Student: The site on this ApaG domain from Verrucomicrobiota features a strand tyrosine that both chains of an antibody Fv touch.

The target is: MPLQFEQLPGLSVSVDQVLYLPHLQVPPEKPHPFAYYLSIHNHSDETVTIVGRKWIVTDEGGETLVVEGDGVVGEKPRLEPGQTFSYNSYHVIAEPSIATGTFFGKTSNGKAVYVRVPDFRLELPLV

The starting Fv is: VH: QVQLVQSGAEVKKPGASVKVSCKGSGYTFTDNFMHWVRQAPGQRLEWIGEIYPKTGSTKYNQKFKGRVTLTVDISASTAYMELSSLRSEDTAVYYCARGLIGPAPFTLDIWGQGTLVTVSS VL: DVVMTQSPLSLPVTPGEPASISCRSSQSVLEEGWLNALNWYLQKPGQSPQLLIYGASNRASGVPDRFSGSGSGTDFTLKISRVEAEDVGVYYCMQSYQLPFTFGQGTKVEIK

This is the structural model for those sequences.
């Protein structure tokens, strides 16, 4: 059967912090690093394991950068009802952008689920 | 001035538990991960775990197999580490350390003064 | 667990001379193709560790410019261009790429 991802009521993400880190050494073509702090909240009745993520970072001109991979920070967090998994990571950009993220998971009974990250802005300080 | 101030030295018997406190000041306590690290005599530093005070989310070194519990009291800006079923090899200096707010937020930029825990029969 | 291996483990130095410490990880600690999750600490005698270098090459606030870090992936180096008496202690590398965070064995720097 084709794999279908569904939203899971009670599974949510909060964007806890977004920080501009102008002094961090970065690739020349993407000189603007941002740290982001996220929390994945499982307020559902099911146990969920987060198995992957996808990021779409879109600049003001509409150009996109897609980042995807297995797990979250090298882990596949298993969230029982009521548990939260918090972590931080980074995006590097060339121009002001909006980050759009999705986490993918499986419930203990094998149901494929997803949760969207609230969009957040990667803004450079004004002069 | 950013400071982490830990509770005083403890002497415990095998099988007991210990709870070490770490009070943070000079920064927004909830914005940073708090980490715990120990150093047994003559040994390398060993990461125990971390807690994110804003949410209570914890991550533990599997080596401690459920013997460690990290908690926070946000109103007191204080983190706690409780280690149960103590053994003689748990004799070490226990440090709390803050995750850096700025660049490289998974680094340990400010450390407490350390709390010596001695486990002896 | 990522194993961190330092060399040398003991480094006697003469003040004013350079010093170099190597750290190798059992797997790459390069996050997202650009961020080396590799940090250096100094533990002076009787003190808590203090952060020197983060992200392999960025000096922490207040750290003198005689300290520099380099390397990528699995091989990293801390250099002290001119050792001063206050630089004695044990230097540790630490990876923060994946849990558990792990430290090297330490390199004891002492005046000979």
């Amino acid at each position: 059967m084709p794999l279908q991802f569904e939203q899971l009521p009670g599974l949510s993400v909060s964007v806890d912090q977004v920080l501009y880190l102008p002094h961090l050494q970065v690739p020349p073509e993407k000189p603007h690093p941002f740290a982001y702090y996220l929390s994945i909240h499982n307020h559902s009745d099911e146990t969920v394991t987060i198995v992957g993520r996808k990021w779409i970072v879109t600049d003001e001109g509409g150009e996109t950068l897609v980042v995807e991979g297995d797990g979250v920070v090298g882990e596949k967090p298993r969230l029982e009802p009521g548990q939260t998994f918090s972590y931080n990571s980074y995006h590097v950009i060339a121009e002001p952008s909006i980050a759009t993220g999705t986490f993918f998971g499986k419930t203990s009974n094998g149901k494929a689920v997803y949760v969207r990250v609230p969009d957040f802005r990667l803004e450079l300080p004004l002069v | 001035q950013v400071q982490l101030v830990q509770s005083g030295a403890e002497v415990k018997k095998p099988g007991a538990s210990v709870k070490v406190s770490c009070k943070g000041s000079g920064y927004t306590f909830t914005d940073n991960f708090m980490h715990w690290v120990r150093q047994a005599p003559g040994q390398r530093l060993e990461w125990i775990g971390e807690i994110y005070p804003k949410t209570g989310s914890t991550k533990y070194n599997q080596k401690f197999k459920g013997r460690v519990t990290l908690t926070v009291d946000i109103s007191a800006s204080t983190a706690y580490m409780e280690l149960s079923s103590l053994r003689s090899e748990d004799t070490a200096v226990y440090y709390c350390a803050r995750g850096l707010i700025g660049p490289a937020p998974f680094t340990l930029d400010i450390w407490g003064q350390g709390t010596l825990v001695t486990v002896s029969s | 667990d990522v194993v961190m291996t330092q060399s040398p483990l003991s480094l006697p130095v003469t003040p004013g001379e350079p010093a170099s410490i190597s750290c190798r990880s059992s797997q790459s600690v390069l996050e997202e193709g650009w961020l080396n999750a590799l940090n250096w600490y100094l533990q002076k005698p009787g003190q808590s560790p203090q952060l020197l270098i983060y992200g392999a090459s960025n000096r922490a606030s207040g750290v003198p410019d005689r300290f520099s870090g380099s390397g990528s992936g699995t091989d990293f180096t801390l250099k002290i261009s001119r050792v001063e008496a206050e630089d004695v202690g044990v230097y540790y590398c630490m990876q923060s790429y994946q849990l558990p965070f792990t430290f090297g064995q330490g390199t004891k720097v002492e005046i000979k």

How do they meet?

Tutor: That residue is target Tyr90, lying against CDR-H3 of VH and CDR-L1 of VL. CDR-H2 runs along target Thr84 to Ser86, while VL also covers the target loop from Leu24 to Pro27. Numbering is sequential along each chain. Every structure and binding effect here is a computational prediction, not a measurement.

Student: Does mutating VH lysine 54 to tyrosine, together with VH serine 57 to leucine, sacrifice binding strength?

Tutor: Yes, predicted strength falls sharply. Lys54 only grazes target Asp16, but Ser57 hydrogen-bonds to the backbone of target Thr84 and Ser86 and rests against Phe85. The mutant has no reliable pose, and neither mutation can be blamed alone.

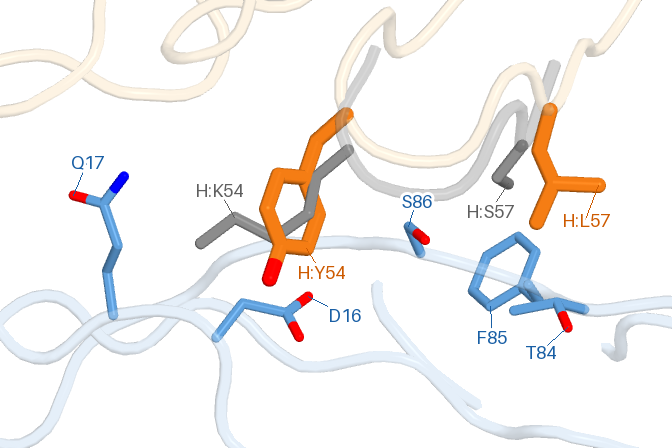
VH lysine 54 to tyrosine and serine 57 to leucine, with old side chains gray, new ones orange, and target Asp16, Gln17 and Thr84 to Ser86 blue. In every panel, a dashed line is a polar contact in that particular model; the text counts only contacts that most of the models share.

Student: Is it true that VH proline 103 to isoleucine would leave binding unaffected?

Tutor: No, predicted binding drops steeply. This CDR-H3 proline only brushes target Leu21 and Leu24, and the mutant cannot be placed with confidence. The contacts don't explain the loss, though loop shape may matter.

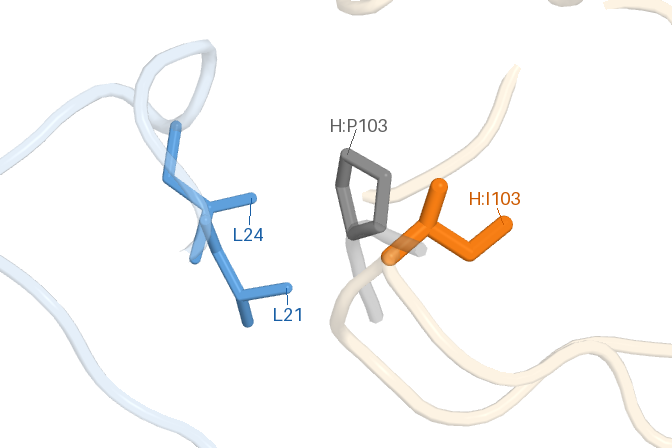
VH proline 103 to isoleucine, near target Leu21 and Leu24.

Student: Can you tell me whether VH threonine 55 to glutamine improves or worsens binding?

Tutor: It greatly worsens predicted binding. Thr55 in CDR-H2 sits against target Thr84 and hydrogen-bonds to Ser86. Glutamine may be too long to do the same, but there is no dependable pose to check.

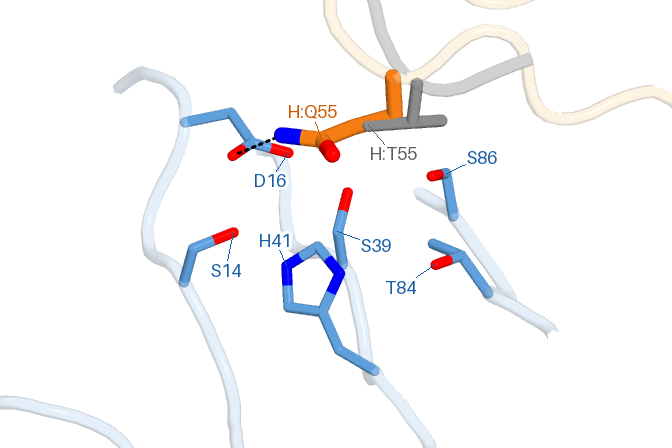
VH threonine 55 to glutamine, with target Ser39, His41, Thr84 and Ser86.

Student: What happens to binding when VH carries phenylalanine 33 to aspartate?

Tutor: It probably stays level, so the start remains the running best. The CDR-H1 ring lies against target Tyr37 and Tyr87, whereas aspartate scarcely reaches Asn88. That aromatic packing seems dispensable here.

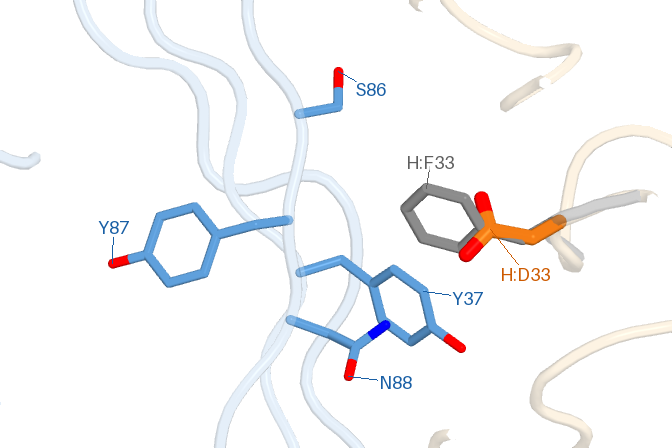
VH phenylalanine 33 to aspartate, with target Tyr37, Ser86, Tyr87 and Asn88.

Student: Would VL glutamate 31 to phenylalanine likely compromise the hold on the target?

Tutor: Unlikely; the hold is predicted to tighten, and this mutant becomes the running best. Either side chain at this CDR-L1 position only skims target Ser89 and Tyr90, though VH Ile101 gains packing against target Leu21. An uncharged ring may suit the surroundings of Tyr90 better, but the direct contacts don't establish that.

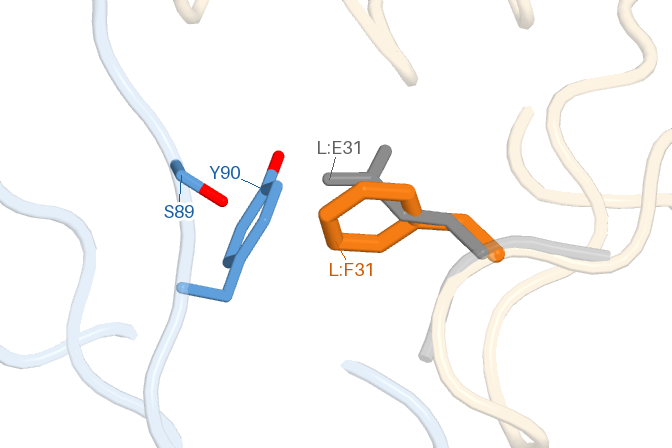
VL glutamate 31 to phenylalanine, beside target Ser89 and Tyr90.

Student: Does VH isoleucine 101 to tryptophan sacrifice binding strength?

Tutor: Yes, a great deal, by prediction. Isoleucine in CDR-H3 nestles against target Leu21 and Tyr90; tryptophan instead meets Leu19 and hydrogen-bonds to Gln17. VH Phe33 also gains target Tyr87, and VH Tyr52 bonds to Gln17. The bulky indole may shift the binder into a poorer fit despite these new contacts.

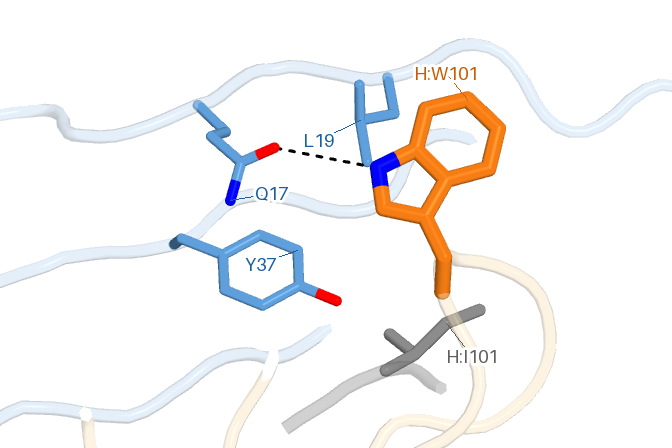
VH isoleucine 101 to tryptophan, with the old binder overlaid on the new pose near target Gln17, Leu19 and Tyr37.

Student: Is it true that VH lysine 59 to threonine plus VH glycine 102 to aspartate would leave binding unaffected?

Tutor: No, computed binding falls a long way, leaving no trustworthy pose. Lys59 in CDR-H2 lies along target Phe85 and bonds to the Ser86 backbone, while Gly102 in CDR-H3 grazes target Tyr37 and Asn88. Threonine may be too short, or aspartate may crowd the loop; this pair cannot tell us which.

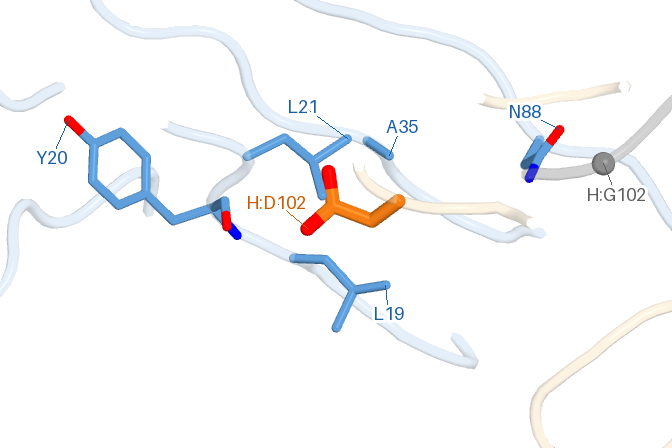
VH glycine 102 to aspartate, overlaid on the earlier pose near target Leu19, Leu21, Ala35 and Asn88.

Student: Can you tell me whether VH alanine 104 to phenylalanine improves or worsens binding?

Tutor: It worsens modelled binding. In the running best, this CDR-H3 alanine lightly touches target Asn88 and Tyr90. Phenylalanine presses against Tyr90, while VH Phe33 and Tyr52 pick up target Tyr87 and Asp16, respectively. Those gains leave the decline unexplained.

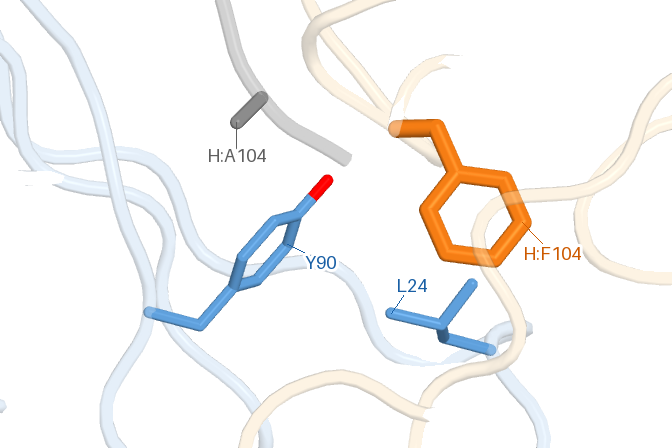
VH alanine 104 to phenylalanine, with the old binder overlaid on the new pose near target Leu24 and Tyr90.

Student: What happens to binding when VH carries serine 57 to valine?

Tutor: It is predicted to deteriorate badly. Serine bonds to the backbone of target Thr84 and Ser86, and valine yields no convincing pose. A branched aliphatic side chain may fit this strand poorly while offering nothing to replace those bonds.

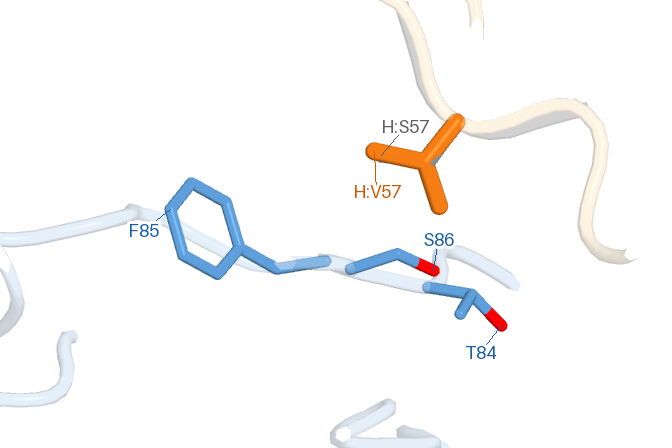
VH serine 57 to valine, overlaid on the earlier pose beside target Thr84, Phe85 and Ser86.

Student: Would VH serine 57 to tyrosine likely compromise the hold?

Tutor: Unlikely; the predicted hold stays about the same, and the running best keeps serine. Tyrosine gives up the backbone bonds but lies against target Phe85 and Ser86. VH Lys59 leaves those residues for a salt bridge with target Glu75, and VH Phe106 trades target Asn88 for Leu24. The ring's packing and the salt bridge may offset the losses.

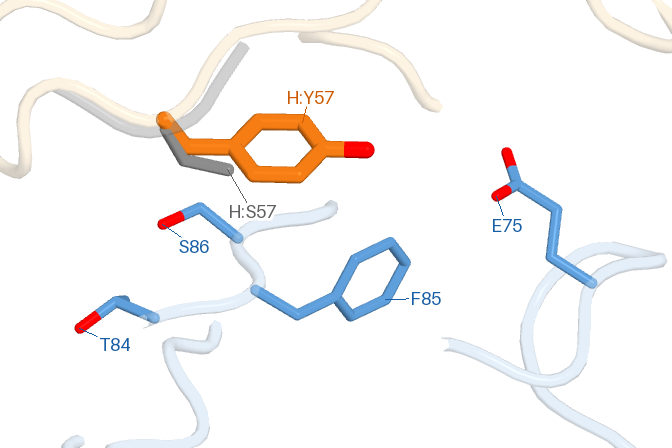
VH serine 57 to tyrosine, with target Glu75, Thr84, Phe85 and Ser86.

Student: Does VH leucine 100 to alanine, together with VH proline 103 to isoleucine, sacrifice binding strength?

Tutor: No, predicted strength improves, and both mutations join the running best. Position 100 goes from a backbone hydrogen bond with target Tyr37 to a faint touch, and position 103 brushes target Leu21 and Leu24 instead of Asn88. VH Tyr52 gains target Asp16 and Gln17, and VH Phe33 gains Tyr87. Meanwhile VH Ile101 leaves target Leu21, and VL Glu32 loses its salt bridge to target Arg53.

Ile103 alone fares badly in the starting design, so its effect seems to depend on context. Perhaps the pair reseats CDR-H3, but neither mutation earns the credit separately.

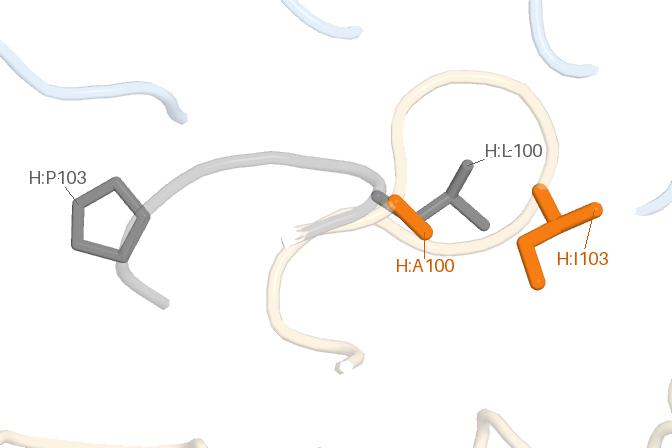
VH leucine 100 to alanine and proline 103 to isoleucine, with the old binder overlaid on the new pose and no target residue close enough to draw.

Student: Is it true that VH tyrosine 52 to threonine would leave binding unaffected?

Tutor: No, binding is expected to drop. This CDR-H2 tyrosine spans target Asp16, Tyr37 and Ser86 and hydrogen-bonds to Gln17. Threonine keeps only Ser86, while VH Phe33 loses target Ser86 and VH Lys54 loses Asp16. The long ring seems to bridge strands that threonine cannot.

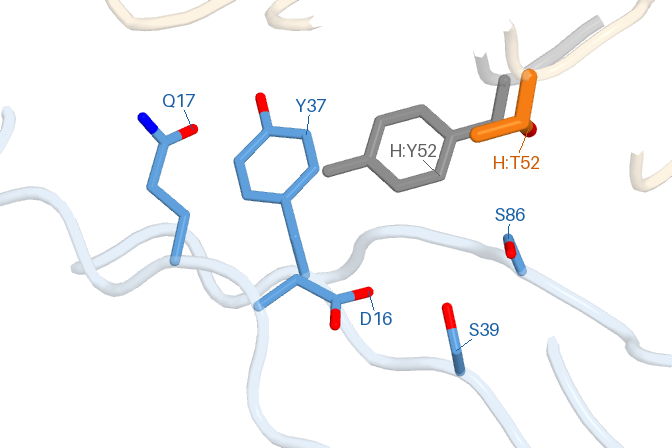
VH tyrosine 52 to threonine, with target Asp16, Gln17, Tyr37 and Ser86.

Student: Can you tell me whether VH phenylalanine 106 to asparagine improves or worsens binding?

Tutor: It improves predicted binding, giving a new running best. This CDR-H3 position exchanges packing against target Tyr90 for a hydrogen bond to Asn88. VH Pro105 settles onto target Ala35 and Tyr37, and the VH Ala100 backbone bonds to Tyr37, although VH Phe33 leaves Tyr87. The smaller amide probably supplies a polar partner and lets the loop sit closer.

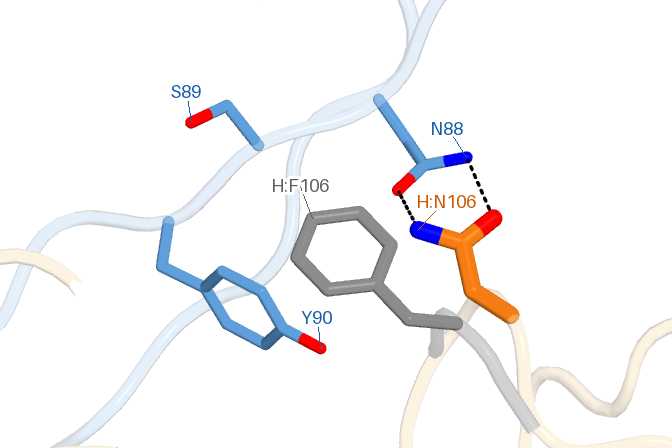
VH phenylalanine 106 to asparagine, beside target Asn88, Ser89 and Tyr90.

Student: What happens to binding when VH carries lysine 59 to isoleucine?

Tutor: Predicted binding deteriorates severely. Isoleucine still touches target Phe85 but cannot hydrogen-bond to the Ser86 backbone. VH Phe33 gains target Tyr87, and VL Leu99 gains target Val73 and Glu75, without making up the loss. Lysine's reach and polar tip appear to matter.

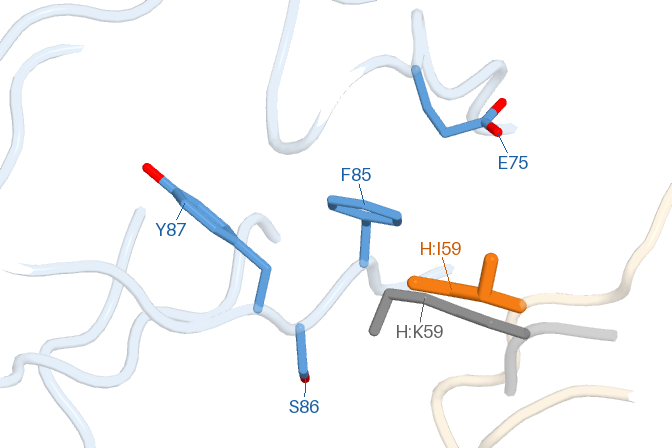
VH lysine 59 to isoleucine, with target Glu75, Phe85, Ser86 and Tyr87.

Student: Which design is best overall?

Tutor: The one combining VL Phe31 with VH Ala100, Ile103 and Asn106. It is predicted to bind far better than the start, with a confidently modelled interface.

Its sequence is: VH: QVQLVQSGAEVKKPGASVKVSCKGSGYTFTDNFMHWVRQAPGQRLEWIGEIYPKTGSTKYNQKFKGRVTLTVDISASTAYMELSSLRSEDTAVYYCARGAIGIAPNTLDIWGQGTLVTVSS VL: DVVMTQSPLSLPVTPGEPASISCRSSQSVLFEGWLNALNWYLQKPGQSPQLLIYGASNRASGVPDRFSGSGSGTDFTLKISRVEAEDVGVYYCMQSYQLPFTFGQGTKVEIK

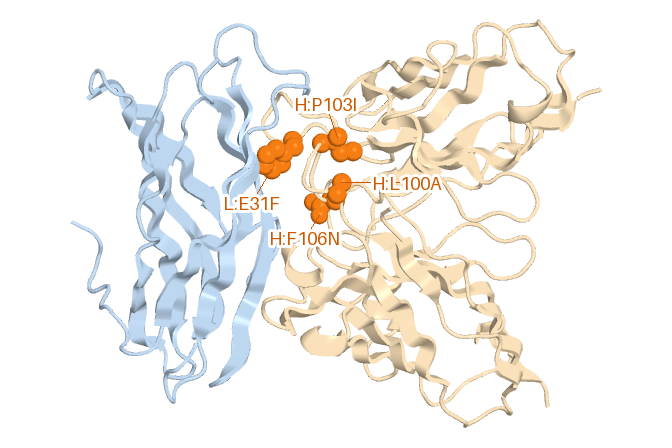
The final complex, with the target pale blue, the binder pale orange and side chains that differ from the start as orange spheres.

Student: So what does this target want from a binder?

Tutor: The predictions favor nonpolar cover for target Tyr90, supplied by VL Phe31, Trp34 and Leu35 and VH Pro105, though only the first of these is varied. Along the target strand around Ser86, they favor hydrogen-bonding side chains at VH Thr55, Ser57 and Lys59, with tyrosine tolerated at 57, and the ring of VH Tyr52 reaching across to target Gln17. In CDR-H3, they favor Ala100 paired with Ile103, a moderately sized Ile101, and polar Asn106 facing target Asn88.

In VH, they argue against large aromatics at 101 and 104, threonine at 52, glutamine at 55, and branched aliphatics at 57 and 59.